User: The target is a BLUF domain-containing protein from Brevundimonas.

Target sequence: MIRIAYRSKATRPELAVAALADIIAVSDQLNRRDGLSGGLLVSRGRFFQVLEGEAVDVDRALSRIGKDPRHKDVDVVFRSAVTRRLFRDWAVVAAQVTPDVAPEIDAAIDACDHAPVMAVERLRLLIERQRC

Starting binder: MKRALSRIERQLLLIIILHRIKKLRRRVRRENLDREEKRRIRRRYYRKFRRSLRENGLDDRRTLKRAFRRVQKLRPFRGKSFDRFWRNVMENN

Folding the sequences together gives this model.
């Protein structure tokens, strides 16, 4: 089983909502079909996502993500073999509608530059805090 | 108090709430809980969704319906019913 993390940018800020709607729908399908877990952070047209599962299924998902023209600058910042999941399911947190955690979302995305393991842990904690 | 949500941000909030409702329904079906426990979990989560909408100025039916209609134009959400959403989230006892 592997865990990957990537960040990317919306190609058009005005289309970020439609892109996010499709990303949510595709990720929900992947969770049901391929047993993928993880989460997505969204802030100011930036995306940061973690995916966990069997390598073939994660890599297939990443290939589809890389071909989606609604985002660009896809940067895989973390890939590791893992023995247990950090995430129970797949979830989304967006800074624009959770302003109390917006600085933490931005910090998690920024951490990808030098501390991708920490960025993944920050995403996990944010999702746990927002869990219904 | 936080700033009011823009038109785009209102749509994003609804998209996220709709996704969380879908996940909640799947979780409740999957778990072997008795009927009362399932009902208690649904009420707790819907109370949180209602609070989030209220805190962001979306507890007015007309305003929420307008935002919901825009979300309904998006392919993943075309089949969603506003009246059902309103009953479940805003009127749920």
């Amino acid at each position: 089983m592997i865990r990957i993390a990537y960040r990317s940018k919306a190609t058009r800020p005005e289309l970020a909502v439609a892109a996010l709607a499709d990303i949510i729908a595709v990720s929900d399908q992947l969770n049901r079909r391929d047993g993928l877990s993880g989460g997505l952070l969204v802030s100011r047209g930036r995306f940061f996502q973690v995916l966990e599962g069997e390598a073939v299924d994660v890599d297939r998902a990443l290939s589809r993500i890389g071909k989606d023209p609604r985002h660009k600058d896809v940067d895989v910042v973390f890939r590791s073999a893992v023995t247990r999941r950090l995430f129970r399911d797949w979830a989304v947190v967006a800074a624009q509608v959770t302003p109390d955690v917006a600085p933490e979302i931005d910090a998690a995305i920024d951490a990808c530059d030098h501390a991708p393991v920490m960025a993944v842990e920050r995403l996990r904690l944010l999702i746990e805090r927002q869990r219904c | 108090m936080k700033r009011a949500l823009s038109r785009i941000e209102r749509q994003l909030l609804l998209i996220i709430i709709l996704h969380r409702i879908k996940k909640l329904r799947r979780r409740v079906r999957r778990e072997n809980l008795d009927r009362e426990e399932k009902r208690r979990i649904r009420r707790r989560y819907y109370r949180k969704f209602r609070r989030s909408l209220r805190e962001n100025g979306l507890d007015d039916r007309r305003t929420l319906k307008r935002a919901f209609r825009r979300v309904q134009k998006l392919r993943p959400f075309r089949g969603k019913s506003f009246d059902r959403f309103w009953r479940n989230v805003m009127e749920n006892n």

Model: All structures and binding effects discussed here are computed predictions, not experimental findings.

User: Do the binder replacements H19N and K23Q reduce affinity for the target?

Model: Yes, predicted affinity falls sharply. In the binder's first helix, H19 lies against target I24, D28 and W90, while the smaller N19 reaches only I24. Q23 keeps K23's hydrogen bond to the target's W90 backbone but, being neutral, loses the salt bridge to D89. Either loss could matter. The starting design remains the incumbent, the best so far.

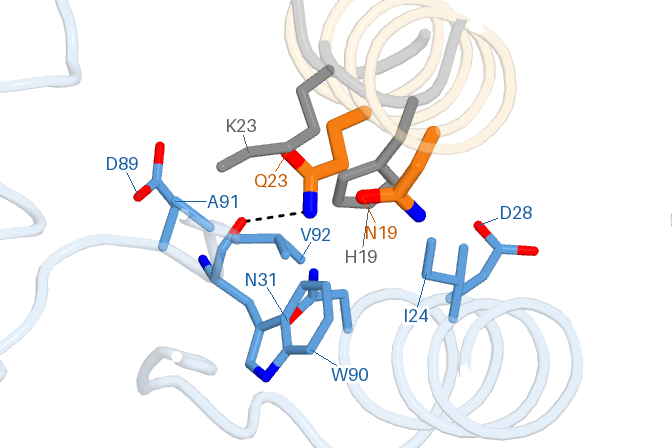
H19N and K23Q near target I24, D28, D89 and W90, with old side chains gray, new ones orange and target residues blue. Here and below, any dashes link polar atoms that lie close in one sampled model; the text follows the consensus of the predictions, so the two can differ.

User: What happens to binding when the binder carries R20H and R26Y?

Model: Predicted binding deteriorates badly. R20 only grazes target Q130, while R26 forms a salt bridge with target D28, despite the like-charged R32 nearby. Removing two positive charges from the first helix may be costly, but the variant cannot be placed reliably, so its contacts offer no explanation.

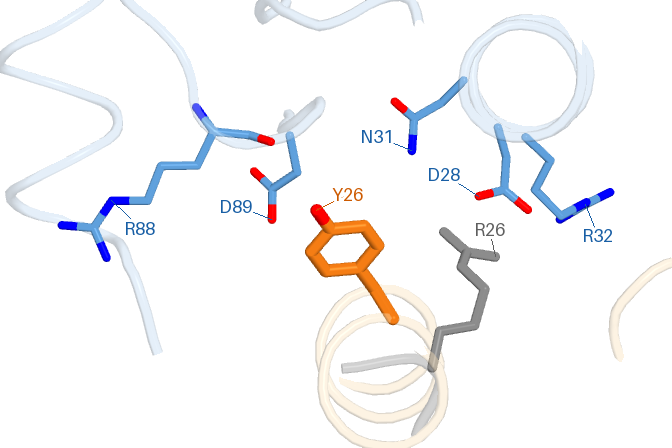
R26Y overlaid on the incumbent's pose, near target D28 and R32.

User: Are I8E and P76Y likely to hurt the interaction?

Model: No, they are predicted to help, and both carry forward. E8 touches target V17 just as I8 does. In a binder loop, Y76 keeps proline's contact with target A25 and adds a hydrogen bond to D28. A ring tipped with a hydroxyl plausibly suits this mix of small and acidic residues, although binder L12 and I15 lose some packing and neither replacement is tested alone.

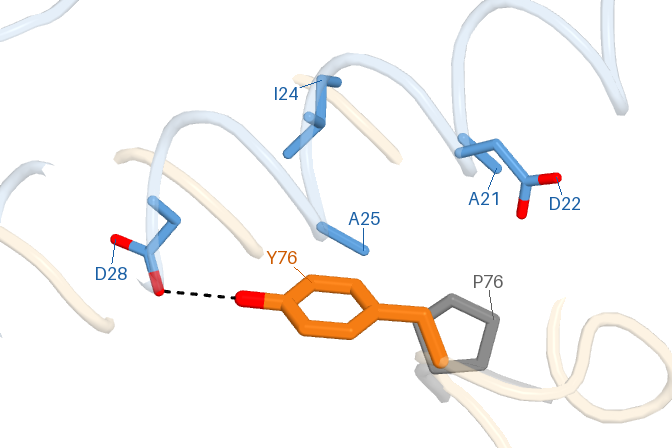
P76Y beside target A25 and D28.

User: Does the variant with L12M and E55K gain or lose affinity compared with the incumbent?

Model: It gains predicted affinity and becomes the incumbent. L12 touches target V17 and Q96, whereas M12 reaches L20, A94 and Q96, and binder I15 regains target A21. Flexible methionine may fit this largely nonpolar patch better. Position 55, in the second helix, has no lasting target contact with either side chain, though its charge reversal could still contribute.

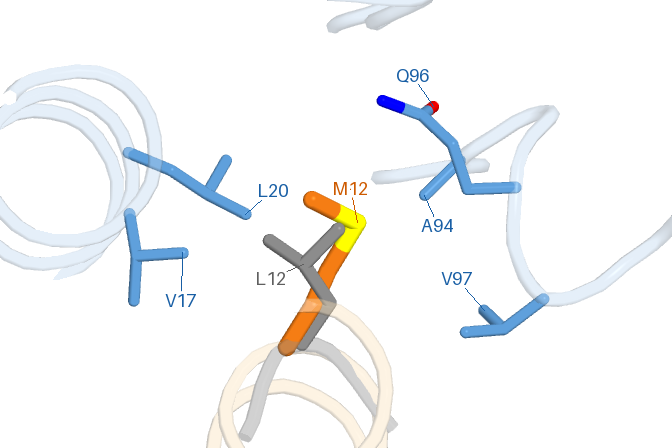
L12M among target V17, L20, A94 and Q96.

User: Would you keep or drop a variant with I16L and Y76L?

Model: Drop it; predicted binding suffers. Binder position 16 trades target V92 for L20. In the incumbent's model, Y76 now hydrogen bonds to target D22, which leucine cannot do, and L76 simply rests on I24 and A25. Binder H19 and F77 also lose contacts, so the cost may be spread across the interface.

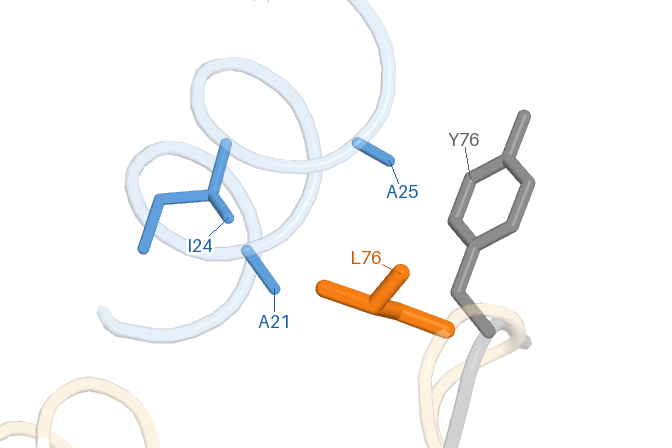
Y76L near target A21, I24 and A25, with the old binder overlaid on the new pose.

User: Do H19F and L74R reduce affinity?

Model: No, predicted affinity holds about steady. F19 keeps histidine's contacts with target I24, D28 and W90 and adds V92. In the loop, R74 extends from target A18 to A21, while binder F77 loses A21. These shifts may be minor or may cancel, and neither replacement is adopted.

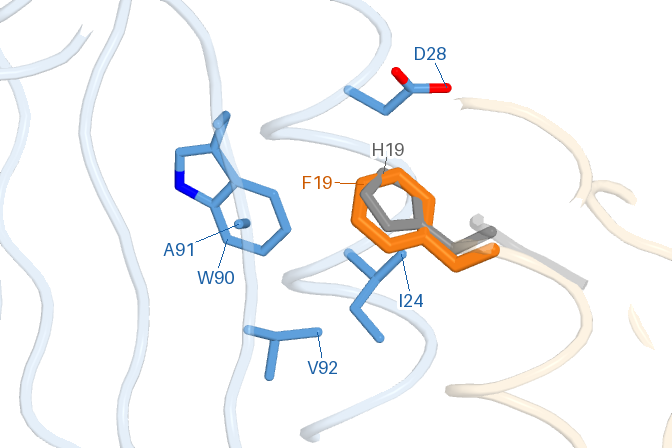
H19F beside target I24, D28, W90 and V92.

User: What happens when H19F is paired with L13Q?

Model: Predicted binding improves, making this the incumbent. L13 only packs against target V97, whereas Q13 touches Q96 and V97, hydrogen bonding to Q96 through the backbone and to the backbone of V97. Glutamine's amide seems suited to this exposed loop.

The binder also shifts. F19 now lies on target A21, I24 and A25, binder K2 and R3 engage the target, and binder K23 loses D89 and W90. Since H19F brings no gain alongside L74R, L13Q may drive the change, but the two could cooperate.

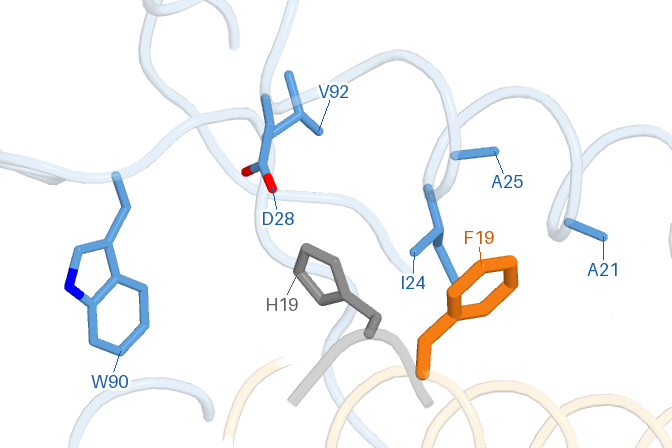
H19F with target A21, I24, A25, D28, W90 and V92.

User: Are R3Q and I16K likely to hurt?

Model: Yes, the predicted harm is severe. Near the binder's N-terminus, R3 forms a salt bridge with target D106, hydrogen bonds to S43 and the P99 backbone, and packs against R44, A102 and P103. I16 sits on target L20, A94 and Q96. The variant has no trustworthy pose, so I can only infer that losing the salt bridge, or putting a charge on that nonpolar patch, is costly.

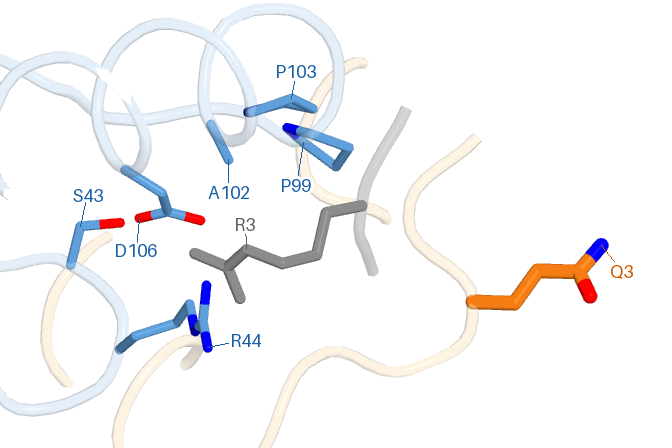
R3Q overlaid on the incumbent's pose, near target S43, R44, P99 and D106.

User: Does the variant with R3M and Y76L gain or lose affinity?

Model: It loses predicted affinity. M3 is long but uncharged and holds none of arginine's contacts, and binder K2 lets go of target P99 and D100. L76 touches only target I24, giving up tyrosine's packing on A21, D22 and A25 and its hydrogen bond to D22. New contacts along the first helix apparently fail to compensate.

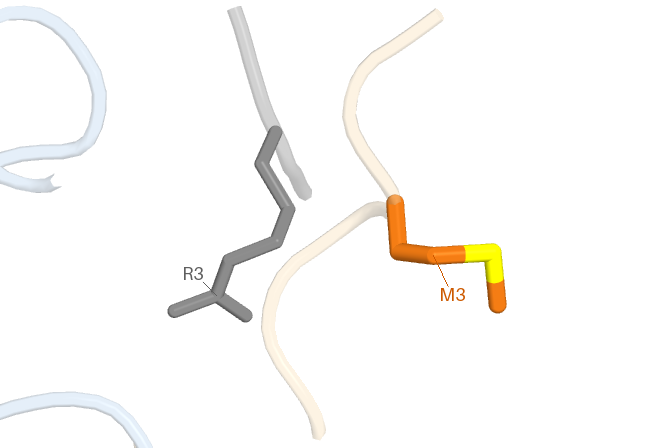
R3M with the old binder overlaid on the new pose and no target residue close enough to draw.

User: Would you keep or drop Y45V with Y76K?

Model: Drop it; predicted binding suffers greatly. In the second helix, the short V45 loses tyrosine's contact with target C132. K76 might seem a match for target D22, yet it touches only A25, suggesting that positive charge is no substitute for the ring. Binder K55 also loses the contacts it makes in the incumbent with target T98 and D100.

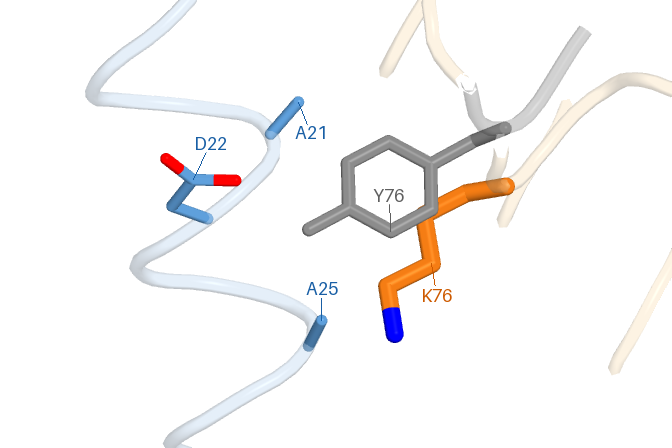
Y76K near target A21, D22 and A25.

User: Do S52H and Y76H reduce affinity?

Model: Yes, predicted affinity drops steeply. S52, in the second helix, hydrogen bonds to target Q96, which the bulkier H52 hardly reaches. H76 keeps the hydrogen bond to target D22 but packs only on A21, so that bond alone does not rescue the variant. Binder Y45, K48 and K55 lose contacts too, perhaps because H52 disturbs how their helix sits.

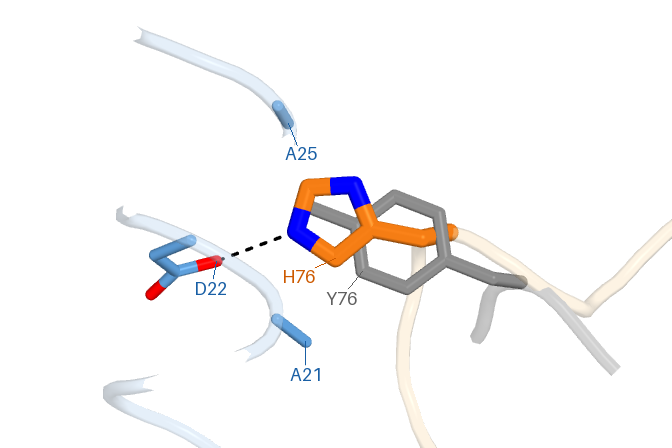
Y76H near target A21, D22 and A25.

User: What happens to binding with R3H and K55D?

Model: It deteriorates in the prediction. The shorter H3 only skims target R44 and P99, without arginine's bonds to S43 and D106. D55 gives up lysine's salt bridge to target D100 and brings a like charge to that loop. Both replacements remove positive charge near target aspartates, a plausible shared cause.

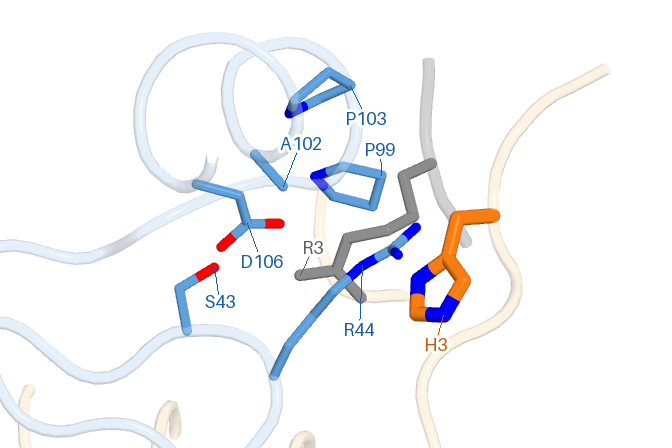
R3H with target S43, R44, P99 and D106.

User: Are M12Q and S81D likely to hurt the interaction?

Model: Yes, the predicted loss is large. In the incumbent, M12 nestles among target A16, V17, L20 and V42. Q12 is similar in length but polar, and retains only V17 and L20, while binder R3 loses part of its hold. Loop position 81 has no stable target contact either way, which points toward M12Q without excluding an indirect effect of S81D.

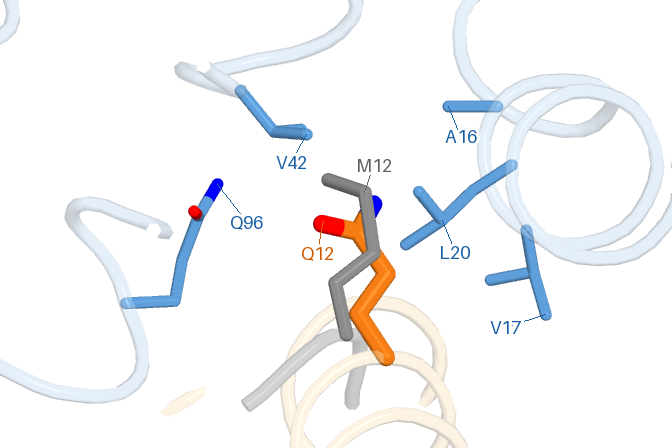
M12Q among target A16, V17, L20 and V42.

User: Does the variant with E8A and Y45E gain or lose affinity?

Model: Neither; predicted affinity is roughly conserved, and the incumbent stays. A8 keeps target P13, loses V17 and removes a negative charge near E14. E45 loses target C132. The salt bridges from binder R26 and K55 also disappear, while Q13 adds a hydrogen bond to target Q96. The lost contacts may be dispensable, or offset by that bond and reduced repulsion.

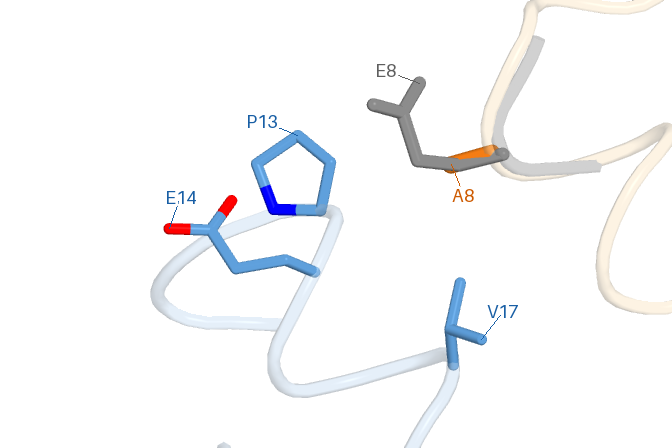
E8A near target P13, E14 and V17.

User: Would you keep or drop E9F with K55A?

Model: Drop it; predicted binding is much weaker. E9 hydrogen bonds to the backbone of target R44, which a phenyl ring cannot do, and F9 lies on Q96 instead. A55 is too short to preserve lysine's contacts with target T98 and D100. The binder shifts, and its K2 and R3 lose contacts, suggesting that the N-terminal grip depends on nearby support.

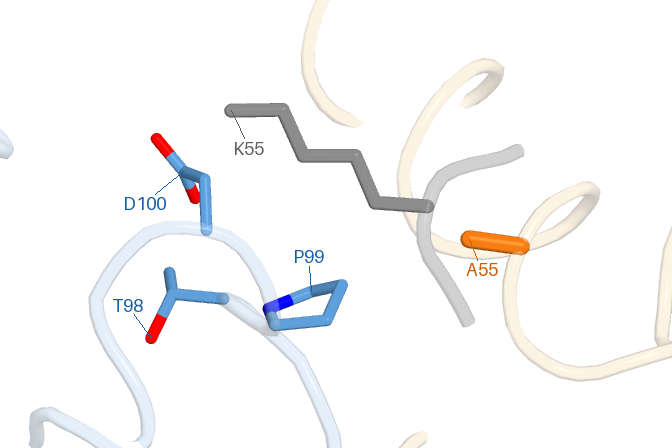
K55A beside target T98, P99 and D100.

User: Do R3K and N56E reduce affinity?

Model: Yes, predicted affinity falls greatly. K3 retains the charge but finds no lasting target contact, hinting that arginine's reach and branched, hydrogen-bonding tip matter. N56 only brushes target V97, T98 and P99, and E56 loses even that, possibly repelled by D100. The binder moves, and the return of its K23 salt bridge to target D89 is not enough.

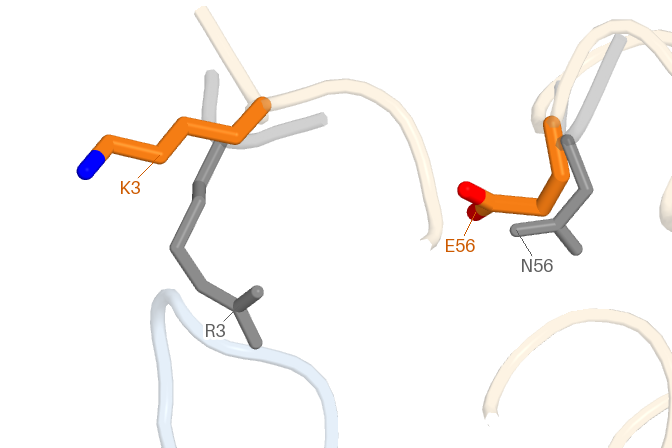
R3K and N56E with the old binder overlaid on the new pose and no target residue close enough to draw.

User: What happens to binding with E9P and Q11E?

Model: Predicted binding deteriorates markedly. P9 loses glutamate's hydrogen bond to the target's R44 backbone, hardly touches Q96 and may distort the first helix. E11 packs on target V17 more than Q11 does, but the binder shifts and its K2 and R3 again lose contacts.

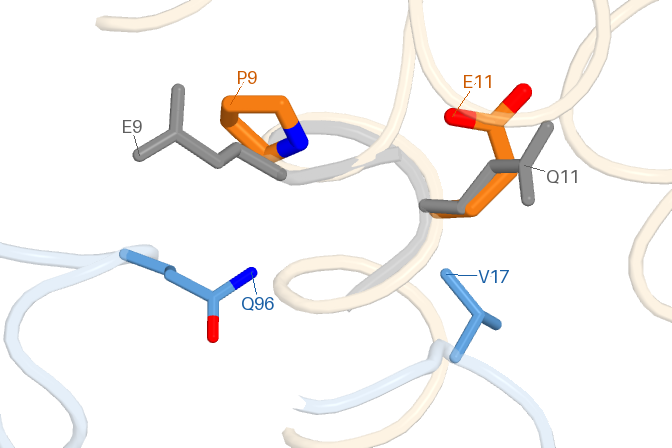
E9P and Q11E near target V17 and Q96, with the old binder overlaid on the new pose.

User: Are M12F and I16Q likely to hurt?

Model: Yes, they are predicted to hurt badly. F12 keeps target A16, V17 and L20 but exchanges V42 for Q96 and V97. Q16 gives up isoleucine's packing for a hydrogen bond to the target's V92 backbone. A rigid ring and a polar neighbor may fit this patch poorly, as the binder shifts and its N-terminal contacts slip.

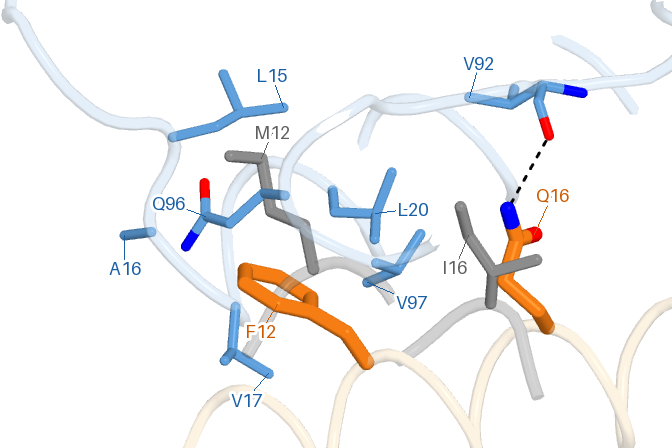
M12F and I16Q near target V17, L20, V92 and Q96.

User: Which design is best overall?

Model: The one carrying I8E, L12M, L13Q, H19F, E55K and P76Y. It is predicted to bind far better than the starting design, with a confidently modelled interface.

Final binder: MKRALSREERQMQLIIILFRIKKLRRRVRRENLDREEKRRIRRRYYRKFRRSLRKNGLDDRRTLKRAFRRVQKLRYFRGKSFDRFWRNVMENN

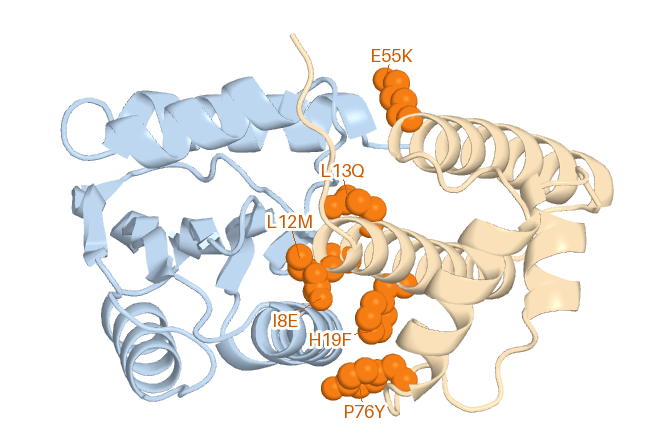
The final complex, with the target pale blue, the binder pale orange and side chains that differ from the start as orange spheres.

User: What does this target want from a binder?

Model: The predictions favor a nonpolar center with polar anchors around it, though paired replacements leave individual contributions uncertain. The center is binder M12, I15, I16 and F19, covering the target helix from A16 to A25 along with V42 and A94. Flexible methionine is favored at 12 and isoleucine at 16.

Around it, the predictions favor binder R3 reaching target S43 and D106, E9 bonding to the target's R44 backbone, and Q13 and a small S52 meeting target Q96. Binder Y76 offers both a broad ring and a hydrogen bond near target D22. Binder K55 suits target D100, although that salt bridge seems dispensable, and positions 8 and 45 tolerate at least one joint change.

They disfavor replacing R3, even with lysine, or exchanging Y76 for leucine, lysine or histidine. They also argue against polar side chains at 12 or 16, phenylalanine at 12 or 9, proline at 9, and changes that pull the binder's N-terminus off the target.